Mutations in an antibody Fv against a FeoC-like transcriptional regulator

Target, a FeoC-like transcriptional regulator from Pseudomonadota: MILSRLSDTLRQQRRASLDDLATALQAAPEALEAMLATLERKGRVRRLPAGSSCGKSCCACDPKRLQIYEWIEPSGSIS

Starting Fv, numbered sequentially along each chain: VH: QVQLQQSGPELVKPGASVKISCKASGYTFTSYDMSWVKQRPGEGPEWIGRINLRYDEISSTGKFKDKATLTADKSSNTAYIHLSSLTSEDSAVYFCARAEVFIGLAYWGQGTTLTVSS VL: DIQMTQSPASLSASVGEAVTITCRLSENVFDFLAWYQQKQGKSPQLLVYRASSLAEGVPSRFSGSGSGTQFSLKINSLQPEDFGTYYCQHFIIYPFTFGGGTKLEIK

Predicted complex (target, then binder):
């Protein structure tokens, strides 16, 4: 349930910070980070480099909450 | 040493409001969420909600949405729960606890007994 | 909200015995589950976090296991100080609900 909601959210948004995902899913950021690691190992998401943006600005933010994740479209699905 | 010191017992009449405090010491206050838990006599704990003290974000159980307001004063390292429109169902011990998702609620206040009596 | 069912609701046992308490959840919480002990009139105390890790100072006779939707707390060789009430709690989505509790009494 939560893992599929996470996947659907990222697929729809294409890119989202951990913080944005936690707010959207009403889920603990640390729990989502573990799930995102699972999706990353399966090739479904990737972490974007530092300095990538989803429009949020916060000097005091926990760096992990600012980490941007990007949905990976299945290869061969796009023609 | 982490300590969470709560305000003393409260005896109030139905319809009143009360504000319970939880003063933190021994750690960086804004680095951890503060959770609040209700426990009626003879019952298990019930999670009310948490406040993220870095971002001032609140998440709470829906049944407490119109009952409880979570706030904090960062200059005094104190978290608060404000309970409104009190009824006898609000009589309980209220705990604050420092929340860490990877660990849970490792540090608890001593509890504040609220009695709502006509 | 995630429903949490503890069993048994109460349990009597003698010092030196082993007991197992279970927590079943309505949704997969992976290993984001904690166990607490509460003595009458006191605050709960964390025993186990992340399903199986012992909190600081907790004796090795306590052990947690499980993942997903079913978890267990085992207490080997019960001591007099182990009697009280035990609760599980998850930490995956808000609200972070508690189980209904298991009261462990001396036989």
């Amino acid at each position: 349930m939560i893992l599929s909601r996470l996947s659907d959210t990222l697929r729809q948004q294409r890119r989202a910070s951990l913080d944005d995902l936690a707010t959207a899913l009403q889920a603990a950021p640390e729990a989502l980070e573990a799930m995102l690691a699972t999706l990353e190992r399966k090739g479904r998401v990737r972490r974007l480099p530092a300095g990538s943006s989803c429009g949020k600005s916060c000097c005091a933010c926990d760096p992990k909450r600012l980490q941007i994740y990007e949905w990976i479209e299945p290869s061969g699905s796009i023609s | 040493q982490v300590q969470l010191q709560q305000s003393g017992p409260e005896l109030v009449k139905p319809g009143a409001s009360v504000k319970i405090s939880c003063k933190a010491s021994g750690y960086t206050f804004t680095s951890y969420d503060m959770s609040w838990v209700k426990q009626r006599p003879g019952e298990g704990p019930e999670w009310i909600g948490r406040i993220n003290l870095r971002y001032d974000e609140i998440s709470s159980t829906g049944k407490f949405k119109d009952k409880a307001t979570l706030t904090a004063d960062k200059s005094s390292n104190t978290a608060y729960i404000h309970l409104s429109s009190l009824t006898s169902e609000d009589s309980a011990v209220y705990f604050c606890a420092r929340a860490e998702v990877f660990i849970g609620l490792a540090y608890w206040g001593q509890g504040t007994t609220l009695t709502v009596s006509s | 909200d995630i429903q949490m069912t503890q069993s048994p609701a109460s349990l009597s046992a003698s010092v030196g015995e082993a007991v197992t308490i279970t927590c079943r959840l309505s949704e997969n919480v992976f290993d984001f589950l904690a166990w607490y002990q509460q003595k009458q009139g006191k605050s709960p105390q964390l025993l186990v976090y992340r399903a199986s890790s012992l909190a600081e100072g907790v004796p090795s006779r306590f052990s947690g296991s499980g993942s997903g939707t079913q978890f267990s707390l085992k207490i080997n060789s019960l001591q007099p100080e182990d009697f009280g009430t035990y609760y599980c709690q998850h930490f995956i989505i808000y609200p972070f609900t508690f189980g209904g509790g298991t009261k462990l009494e001396i036989k």

Nothing here was measured experimentally; all structures and binding effects are computational predictions.

Mutant 1. VL Phe91→Ile changes a CDR-L3 residue that only grazes target Ala28 and Ala31. The mutant comes out behind in the prediction, and the starting design remains the running best. No reliable complex is modelled. Such light contact does not explain the loss, though the ring may help support the loop.

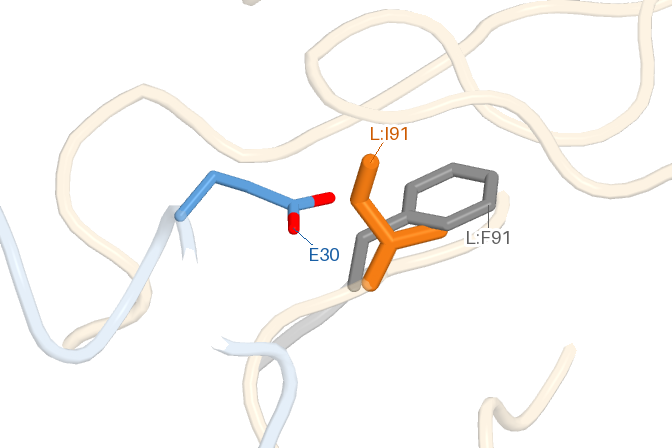
VL Phe91→Ile near target Glu30, with the old side chain in gray, the new one in orange and target residues in blue. Only one of the repeated predictions is pictured each time, with dashes for its possible hydrogen bonds; the text counts only contacts that most of the models share.

Mutant 2. VL Tyr94→Arg replaces a CDR-L3 residue that rests against target Gln26 and Ala27 and shares a main-chain hydrogen bond with Gln26. Predicted affinity decreases, and the pose becomes uncertain. Arginine could in principle make the same backbone bond, so the likelier problem is a flexible, charged side chain where a flat ring covered the target loop.

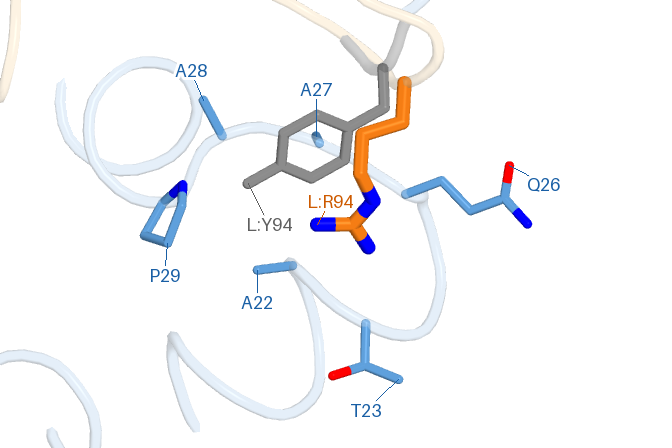
VL Tyr94→Arg with target Ala22, Thr23 and Gln26 to Pro29.

Mutant 3. VH Tyr55→Val removes a CDR-H2 ring that lies against target Arg65. Predicted binding is essentially unchanged, and the mutation is not kept. Valine makes no lasting contact with the target, which suggests that the ring's contact with Arg65 contributes little.

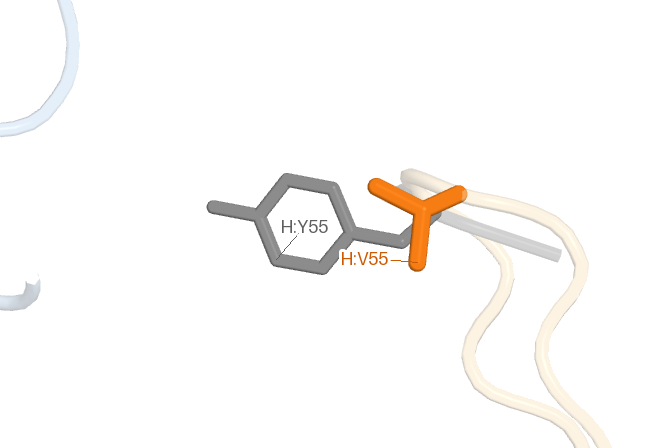
VH Tyr55→Val, with the earlier binder superposed on the new pose and no target residue near enough to draw.

Mutant 4. VH Phe102→Tyr / VL Phe91→Ile alters a CDR-H3 ring that leans on target Glu30 and the CDR-L3 ring that grazes Ala28 and Ala31. The pair comes out about level in the prediction, so the starting design stands. VH Tyr102 keeps the Glu30 contact and adds a hydrogen bond to target Glu33, VL Ile91 brushes the same two alanines, and VH Val101 loses Ala28. Since Phe91→Ile alone was unfavorable, the new hydroxyl may be compensating, but Tyr102 is not tested by itself.

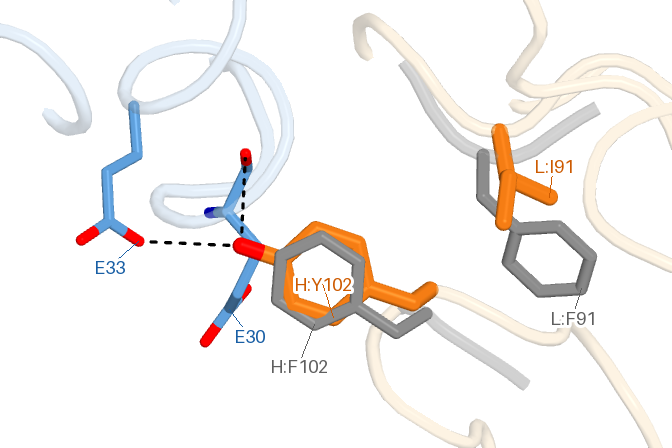
VH Phe102→Tyr / VL Phe91→Ile with target Glu30 and Glu33.

Mutant 5. VL Phe30→Pro changes the CDR-L1 residue that sits against target Met35. The modelled interaction gets stronger, and this mutant becomes the running best. Proline still meets Met35, while VL Tyr94 gains contact with target Ala28 and VL Ile92 loses its own with Met35. A compact nonpolar ring appears sufficient here, and proline may also stiffen the loop or let neighboring CDR-L3 settle differently.

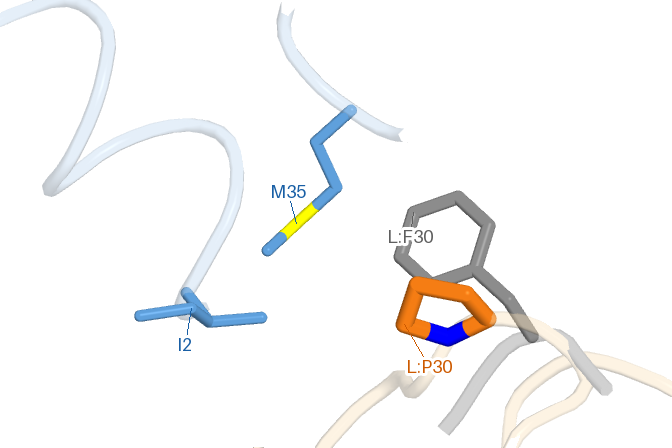
VL Phe30→Pro with target Ile2 and Met35.

Mutant 6. VL Tyr94→Asn replaces the residue that now covers target Gln26, Ala27 and Ala28, with its backbone bonded to Gln26. Predicted affinity decreases sharply, and no dependable pose emerges. A short polar amide probably cannot cover this alanine-rich stretch. As with arginine, losing the ring seems costly.

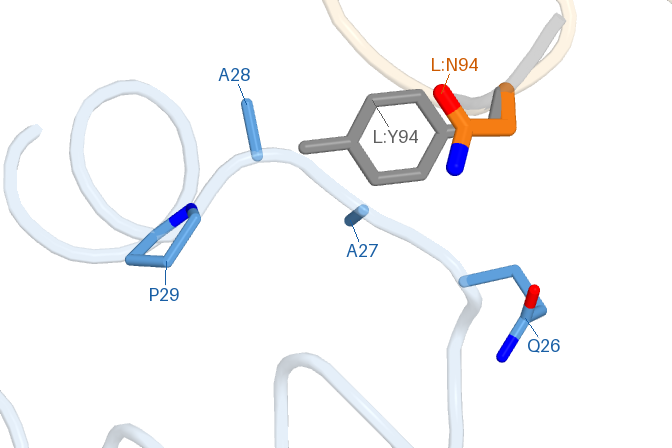
VL Tyr94→Asn, overlaid on the earlier design's pose, with target Gln26 to Pro29.

Mutant 7. VH Glu57→Asp shortens a CDR-H2 side chain that forms a salt bridge with target Arg65 while lying near the like charge of target Asp19. Predicted binding is reduced. Aspartate only brushes Arg65, and the salt bridge is gone. The charge is the same, so the missing methylene probably leaves it too short to reach a partner.

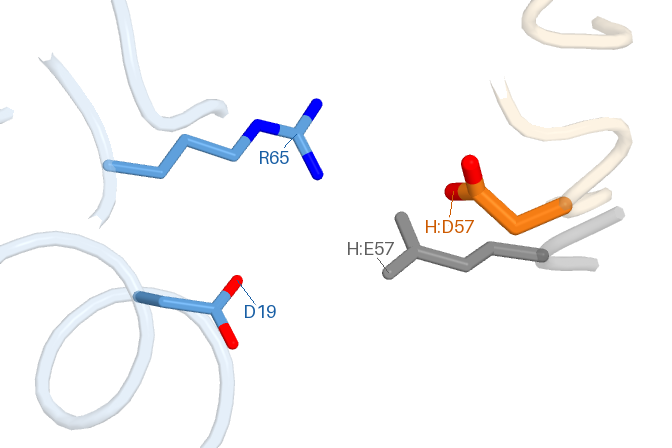
VH Glu57→Asp with target Asp19 and Arg65.

Mutant 8. VL Phe32→Tyr / VL Tyr94→Phe adds a hydroxyl to the CDR-L1 ring lying on target Ala31 and Ala34, and removes one from the ring over Gln26 to Ala28. The mutant comes out far behind in the prediction, with no trustworthy pose. A hydroxyl may fit poorly against the helix alanines, or that of Tyr94 may matter, but the two effects cannot be separated.

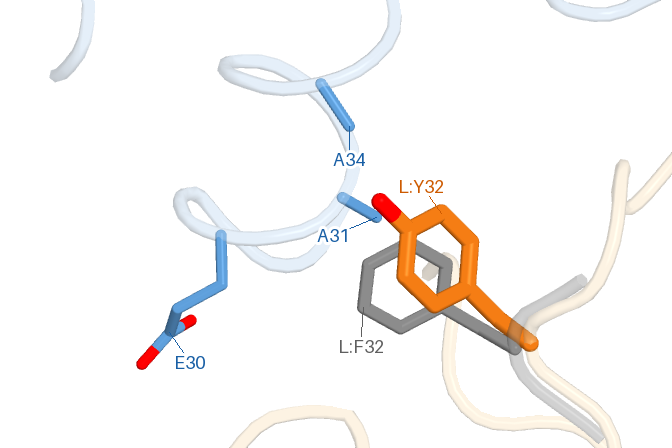
VL Phe32→Tyr, overlaid on the earlier design's pose, with target Glu30, Ala31 and Ala34.

Mutant 9. VH Ala99→Tyr puts a large side chain at a CDR-H3 position that has no consistent target contact. Predicted affinity increases, making this the running best, with VL Pro30 carried along. The tyrosine lies against target Glu30 and hydrogen-bonds to it, and VH Arg50 gains a salt bridge to the same glutamate. VH Tyr55 loses its Arg65 contact and a hydrogen bond to the target Asp62 backbone, and VH Glu57 is no longer close to Asp19. The gain probably comes from giving the Glu30 carboxylate two complementary partners.

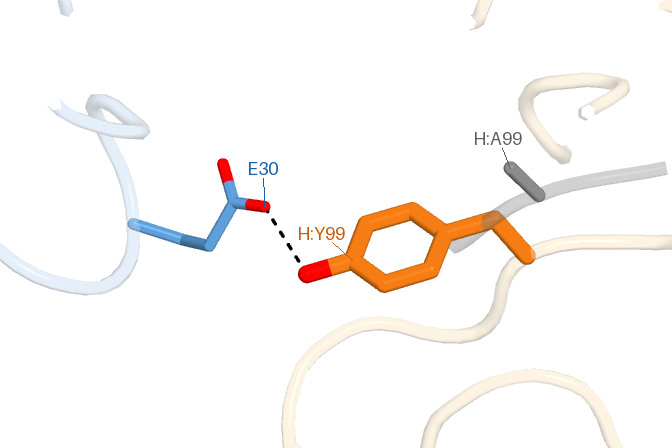
VH Ala99→Tyr with target Glu30.

Mutant 10. VH Tyr55→Val is tried on this new background, where the ring rests on target Cys61, Asp62 and Pro63. The modelled interaction stays about as strong, and tyrosine is retained. Valine just reaches Cys61, VH Glu57 is again near Asp19, and VL Phe32 picks up Glu30. Two neutral results suggest that this position is peripheral.

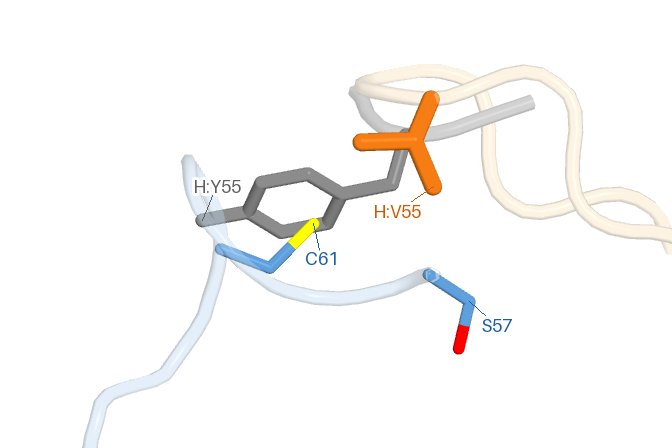
VH Tyr55→Val, with the earlier binder superposed on the new pose, beside target Ser57 and Cys61.

Mutant 11. VL Glu27→Ile / VL Ile93→Trp changes two residues near the target's N-terminus. Glu27 touches target Met1, hydrogen-bonds to the Ile2 backbone and forms a salt bridge with Arg5, while Ile93 nestles against target Ile2 and Ala27. The pair is expected to reduce affinity greatly, and the complex cannot be placed reliably. Isoleucine cannot make the glutamate's polar bonds and tryptophan may be too bulky, so either could be responsible.

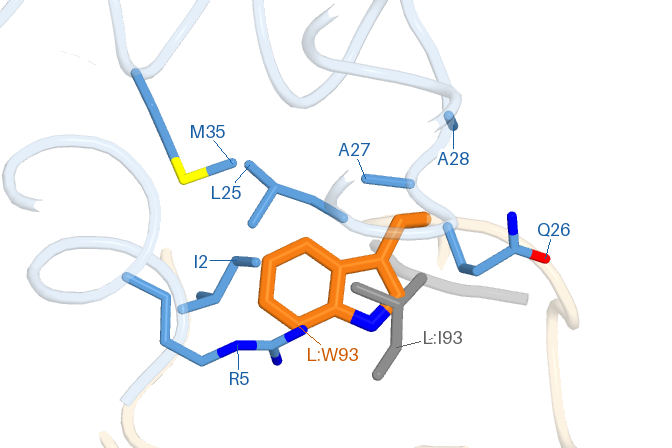
VL Ile93→Trp, overlaid on the earlier design's pose, with target residues including Ile2, Arg5, Ala27 and Met35.

Mutant 12. VH Arg50→Tyr replaces the CDR-H2 residue that forms a salt bridge with target Glu30. The modelled interaction gets weaker. Tyr50 finds no stable partner on the target, and VH Tyr99 no longer lies against Glu30. In VL, Asn28 loses target Met1 and Ile92 loses Ile2, while Pro30 gains Ala34 and Phe32 gains Glu30. The positive charge seems both to pair with Glu30 and to help hold the surrounding contacts in place.

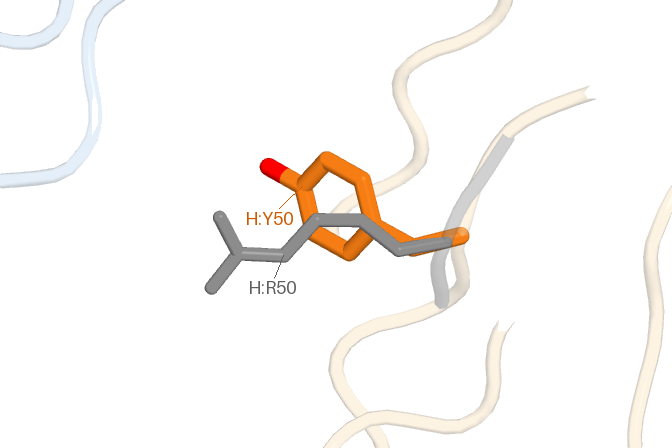
VH Arg50→Tyr, with the earlier binder superposed on the new pose and no target residue within drawing range.

Mutant 13. VL Asn28→Val changes a CDR-L1 residue that touches target Met1. The prediction shows no real change in binding, and asparagine stays. Valine touches Met1 as well, so this contact at the tip of the target chain apparently accepts either a polar or a nonpolar side chain.

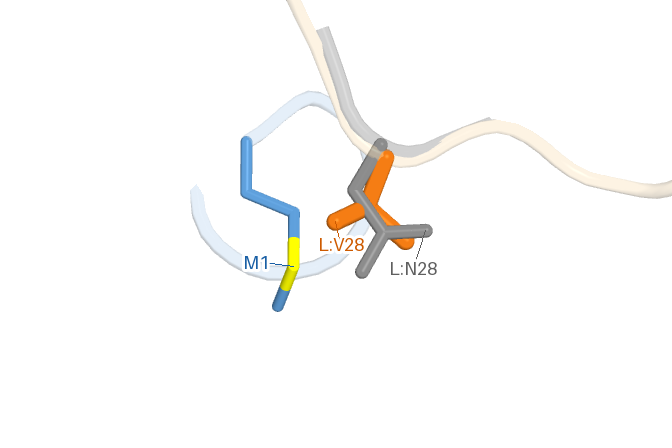
VL Asn28→Val with target Met1.

Mutant 14. VL Ile93→Ser alters the CDR-L3 side chain that meets target Ile2 and Ala27. Predicted binding is greatly reduced, and the model settles on no convincing pose. Serine is small and polar, and probably leaves this hydrophobic spot unfilled. Here a single mutation shows that position 93 is sensitive in its own right.

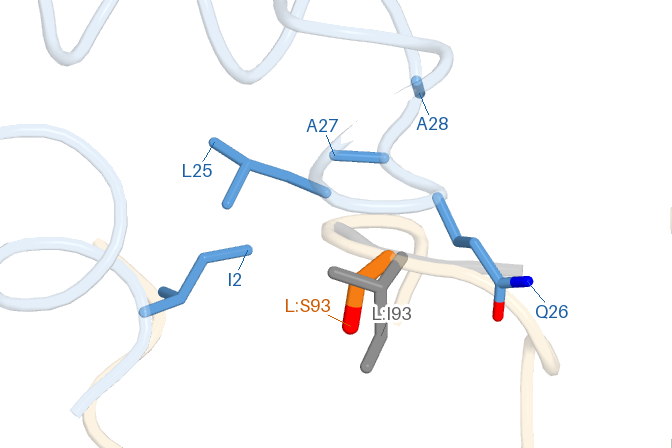
VL Ile93→Ser with target Ile2 and Leu25 to Ala28.

Mutant 15. VL Ile93→Val / VL Tyr94→Asp trims the side chain against target Ile2 and Ala27, and replaces the residue that covers Ala27 and Ala28 and bonds to the Gln26 backbone. Predicted affinity decreases steeply, leaving the pose unresolved. A short acid in place of the ring would fit the earlier losses at position 94, but whether valine alone is tolerated at 93 remains unknown.

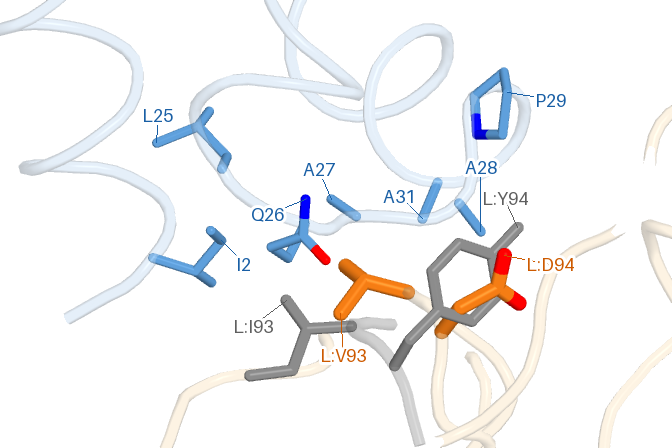
VL Ile93→Val / VL Tyr94→Asp, overlaid on the earlier design's pose, with target Ile2, Leu25 to Pro29 and Ala31.

Mutant 16. VL Ile92→Gln changes a CDR-L3 residue whose side chain contacts target Ile2 and whose backbone hydrogen-bonds to that of Ala28. In the prediction it comes out well behind, without a credible complex. A polar amide likely suits this nonpolar surface poorly, and the branched isoleucine may also help keep the backbone extended for its hydrogen bond.

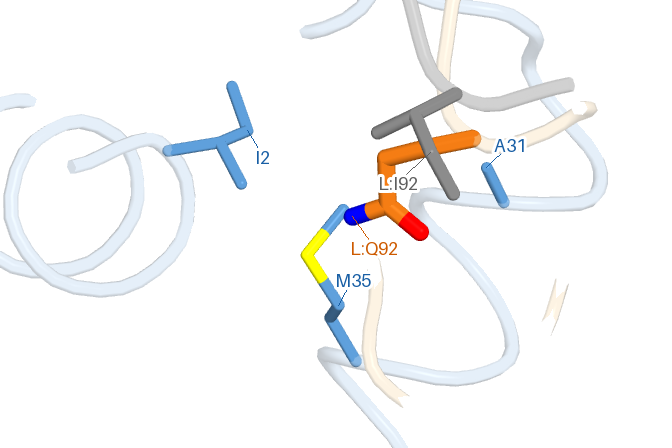
VL Ile92→Gln, overlaid on the earlier design's pose, with target Ile2, Ala31 and Met35.

Mutant 17. VH Tyr32→His / VH Glu57→Arg changes a CDR-H1 residue with no persistent target contact and reverses the charge of the residue paired with target Arg65. Predicted binding is improved, and both mutations enter the running best. His32 also makes no lasting contact. Arg57 forms a salt bridge with target Asp19 and lies against Arg65 despite their like charges. A long side chain reaching the acid is a plausible explanation, consistent with the shorter aspartate faring poorly, but neither mutation is tested alone.

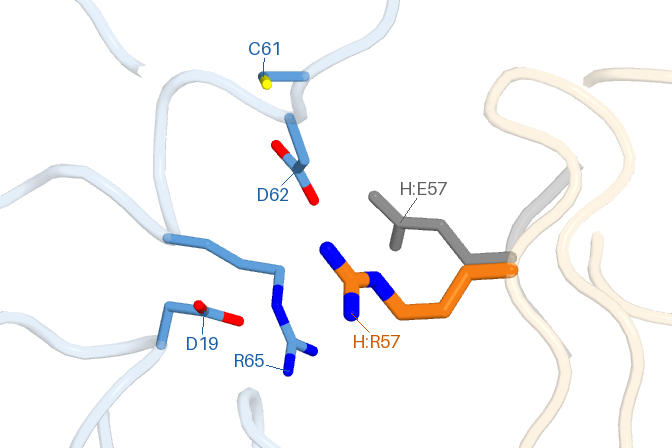
VH Glu57→Arg with target Asp19, Cys61, Asp62 and Arg65.

Mutant 18. VH Tyr55→Phe / VH Tyr99→Trp changes the ring against target Ala60, Cys61 and Asp62, and the ring that contacts and hydrogen-bonds to Glu30. The combination is expected to reduce affinity and is set aside. Phe55 keeps Cys61 and Asp62 but loses Ala60, Trp99 keeps both interactions with Glu30, and VL Glu27 loses its salt bridge to target Arg5. Position 55 tolerated valine earlier, which hints that the larger indole shifts the fit, although the pairing leaves this unproven.

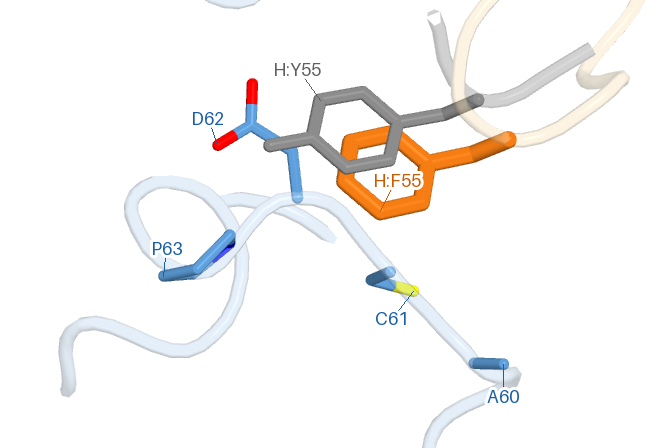
VH Tyr55→Phe with target Ala60 to Pro63.

The best design overall is mutant 17, which carries VH Tyr32→His / VH Glu57→Arg / VH Ala99→Tyr / VL Phe30→Pro. It comes out far ahead of the starting design in the prediction, and its interface is modelled with confidence.

Final Fv: VH: QVQLQQSGPELVKPGASVKISCKASGYTFTSHDMSWVKQRPGEGPEWIGRINLRYDRISSTGKFKDKATLTADKSSNTAYIHLSSLTSEDSAVYFCARYEVFIGLAYWGQGTTLTVSS VL: DIQMTQSPASLSASVGEAVTITCRLSENVPDFLAWYQQKQGKSPQLLVYRASSLAEGVPSRFSGSGSGTQFSLKINSLQPEDFGTYYCQHFIIYPFTFGGGTKLEIK

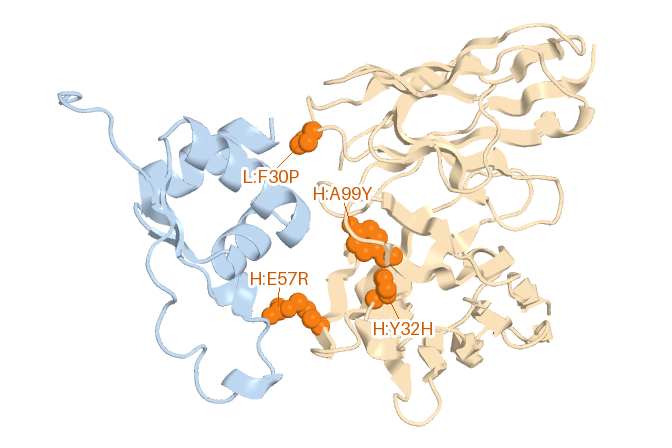
The whole final complex, with the target in pale blue, the binder in pale orange and side chains that differ from the start as orange spheres.

The predictions favor a binder that lays CDR-L3 along target Gln26 to Ala28. VL Ile92 and Tyr94 supply two backbone hydrogen bonds, hydrophobic side chains at VL 92 and 93 cover target Ile2, Ala27 and Ala31, and tyrosine is preferred at 94. Beside them, VL Pro30 and Phe32 offer nonpolar surfaces to Met35, Ala31 and Ala34 of the target helix.

Around this core, the models favor complementary charges and hydrogen bonds. Target Glu30 is best served by a cation at VH 50 and tyrosine at VH 99, with VH Val101 and Phe102 alongside. A long side chain at VH 57 can reach a salt-bridge partner, with arginine meeting target Asp19 in the best design. VL Glu27 pairs with target Arg5, though its importance is not isolated.

VH 55 and VL 28 both accept valine with little predicted effect. The predictions argue against polar replacements at VL 92 and 93, losing the ring at VL 94, isoleucine alone at VL 91, aspartate at VH 57 and giving up the charge at VH 50.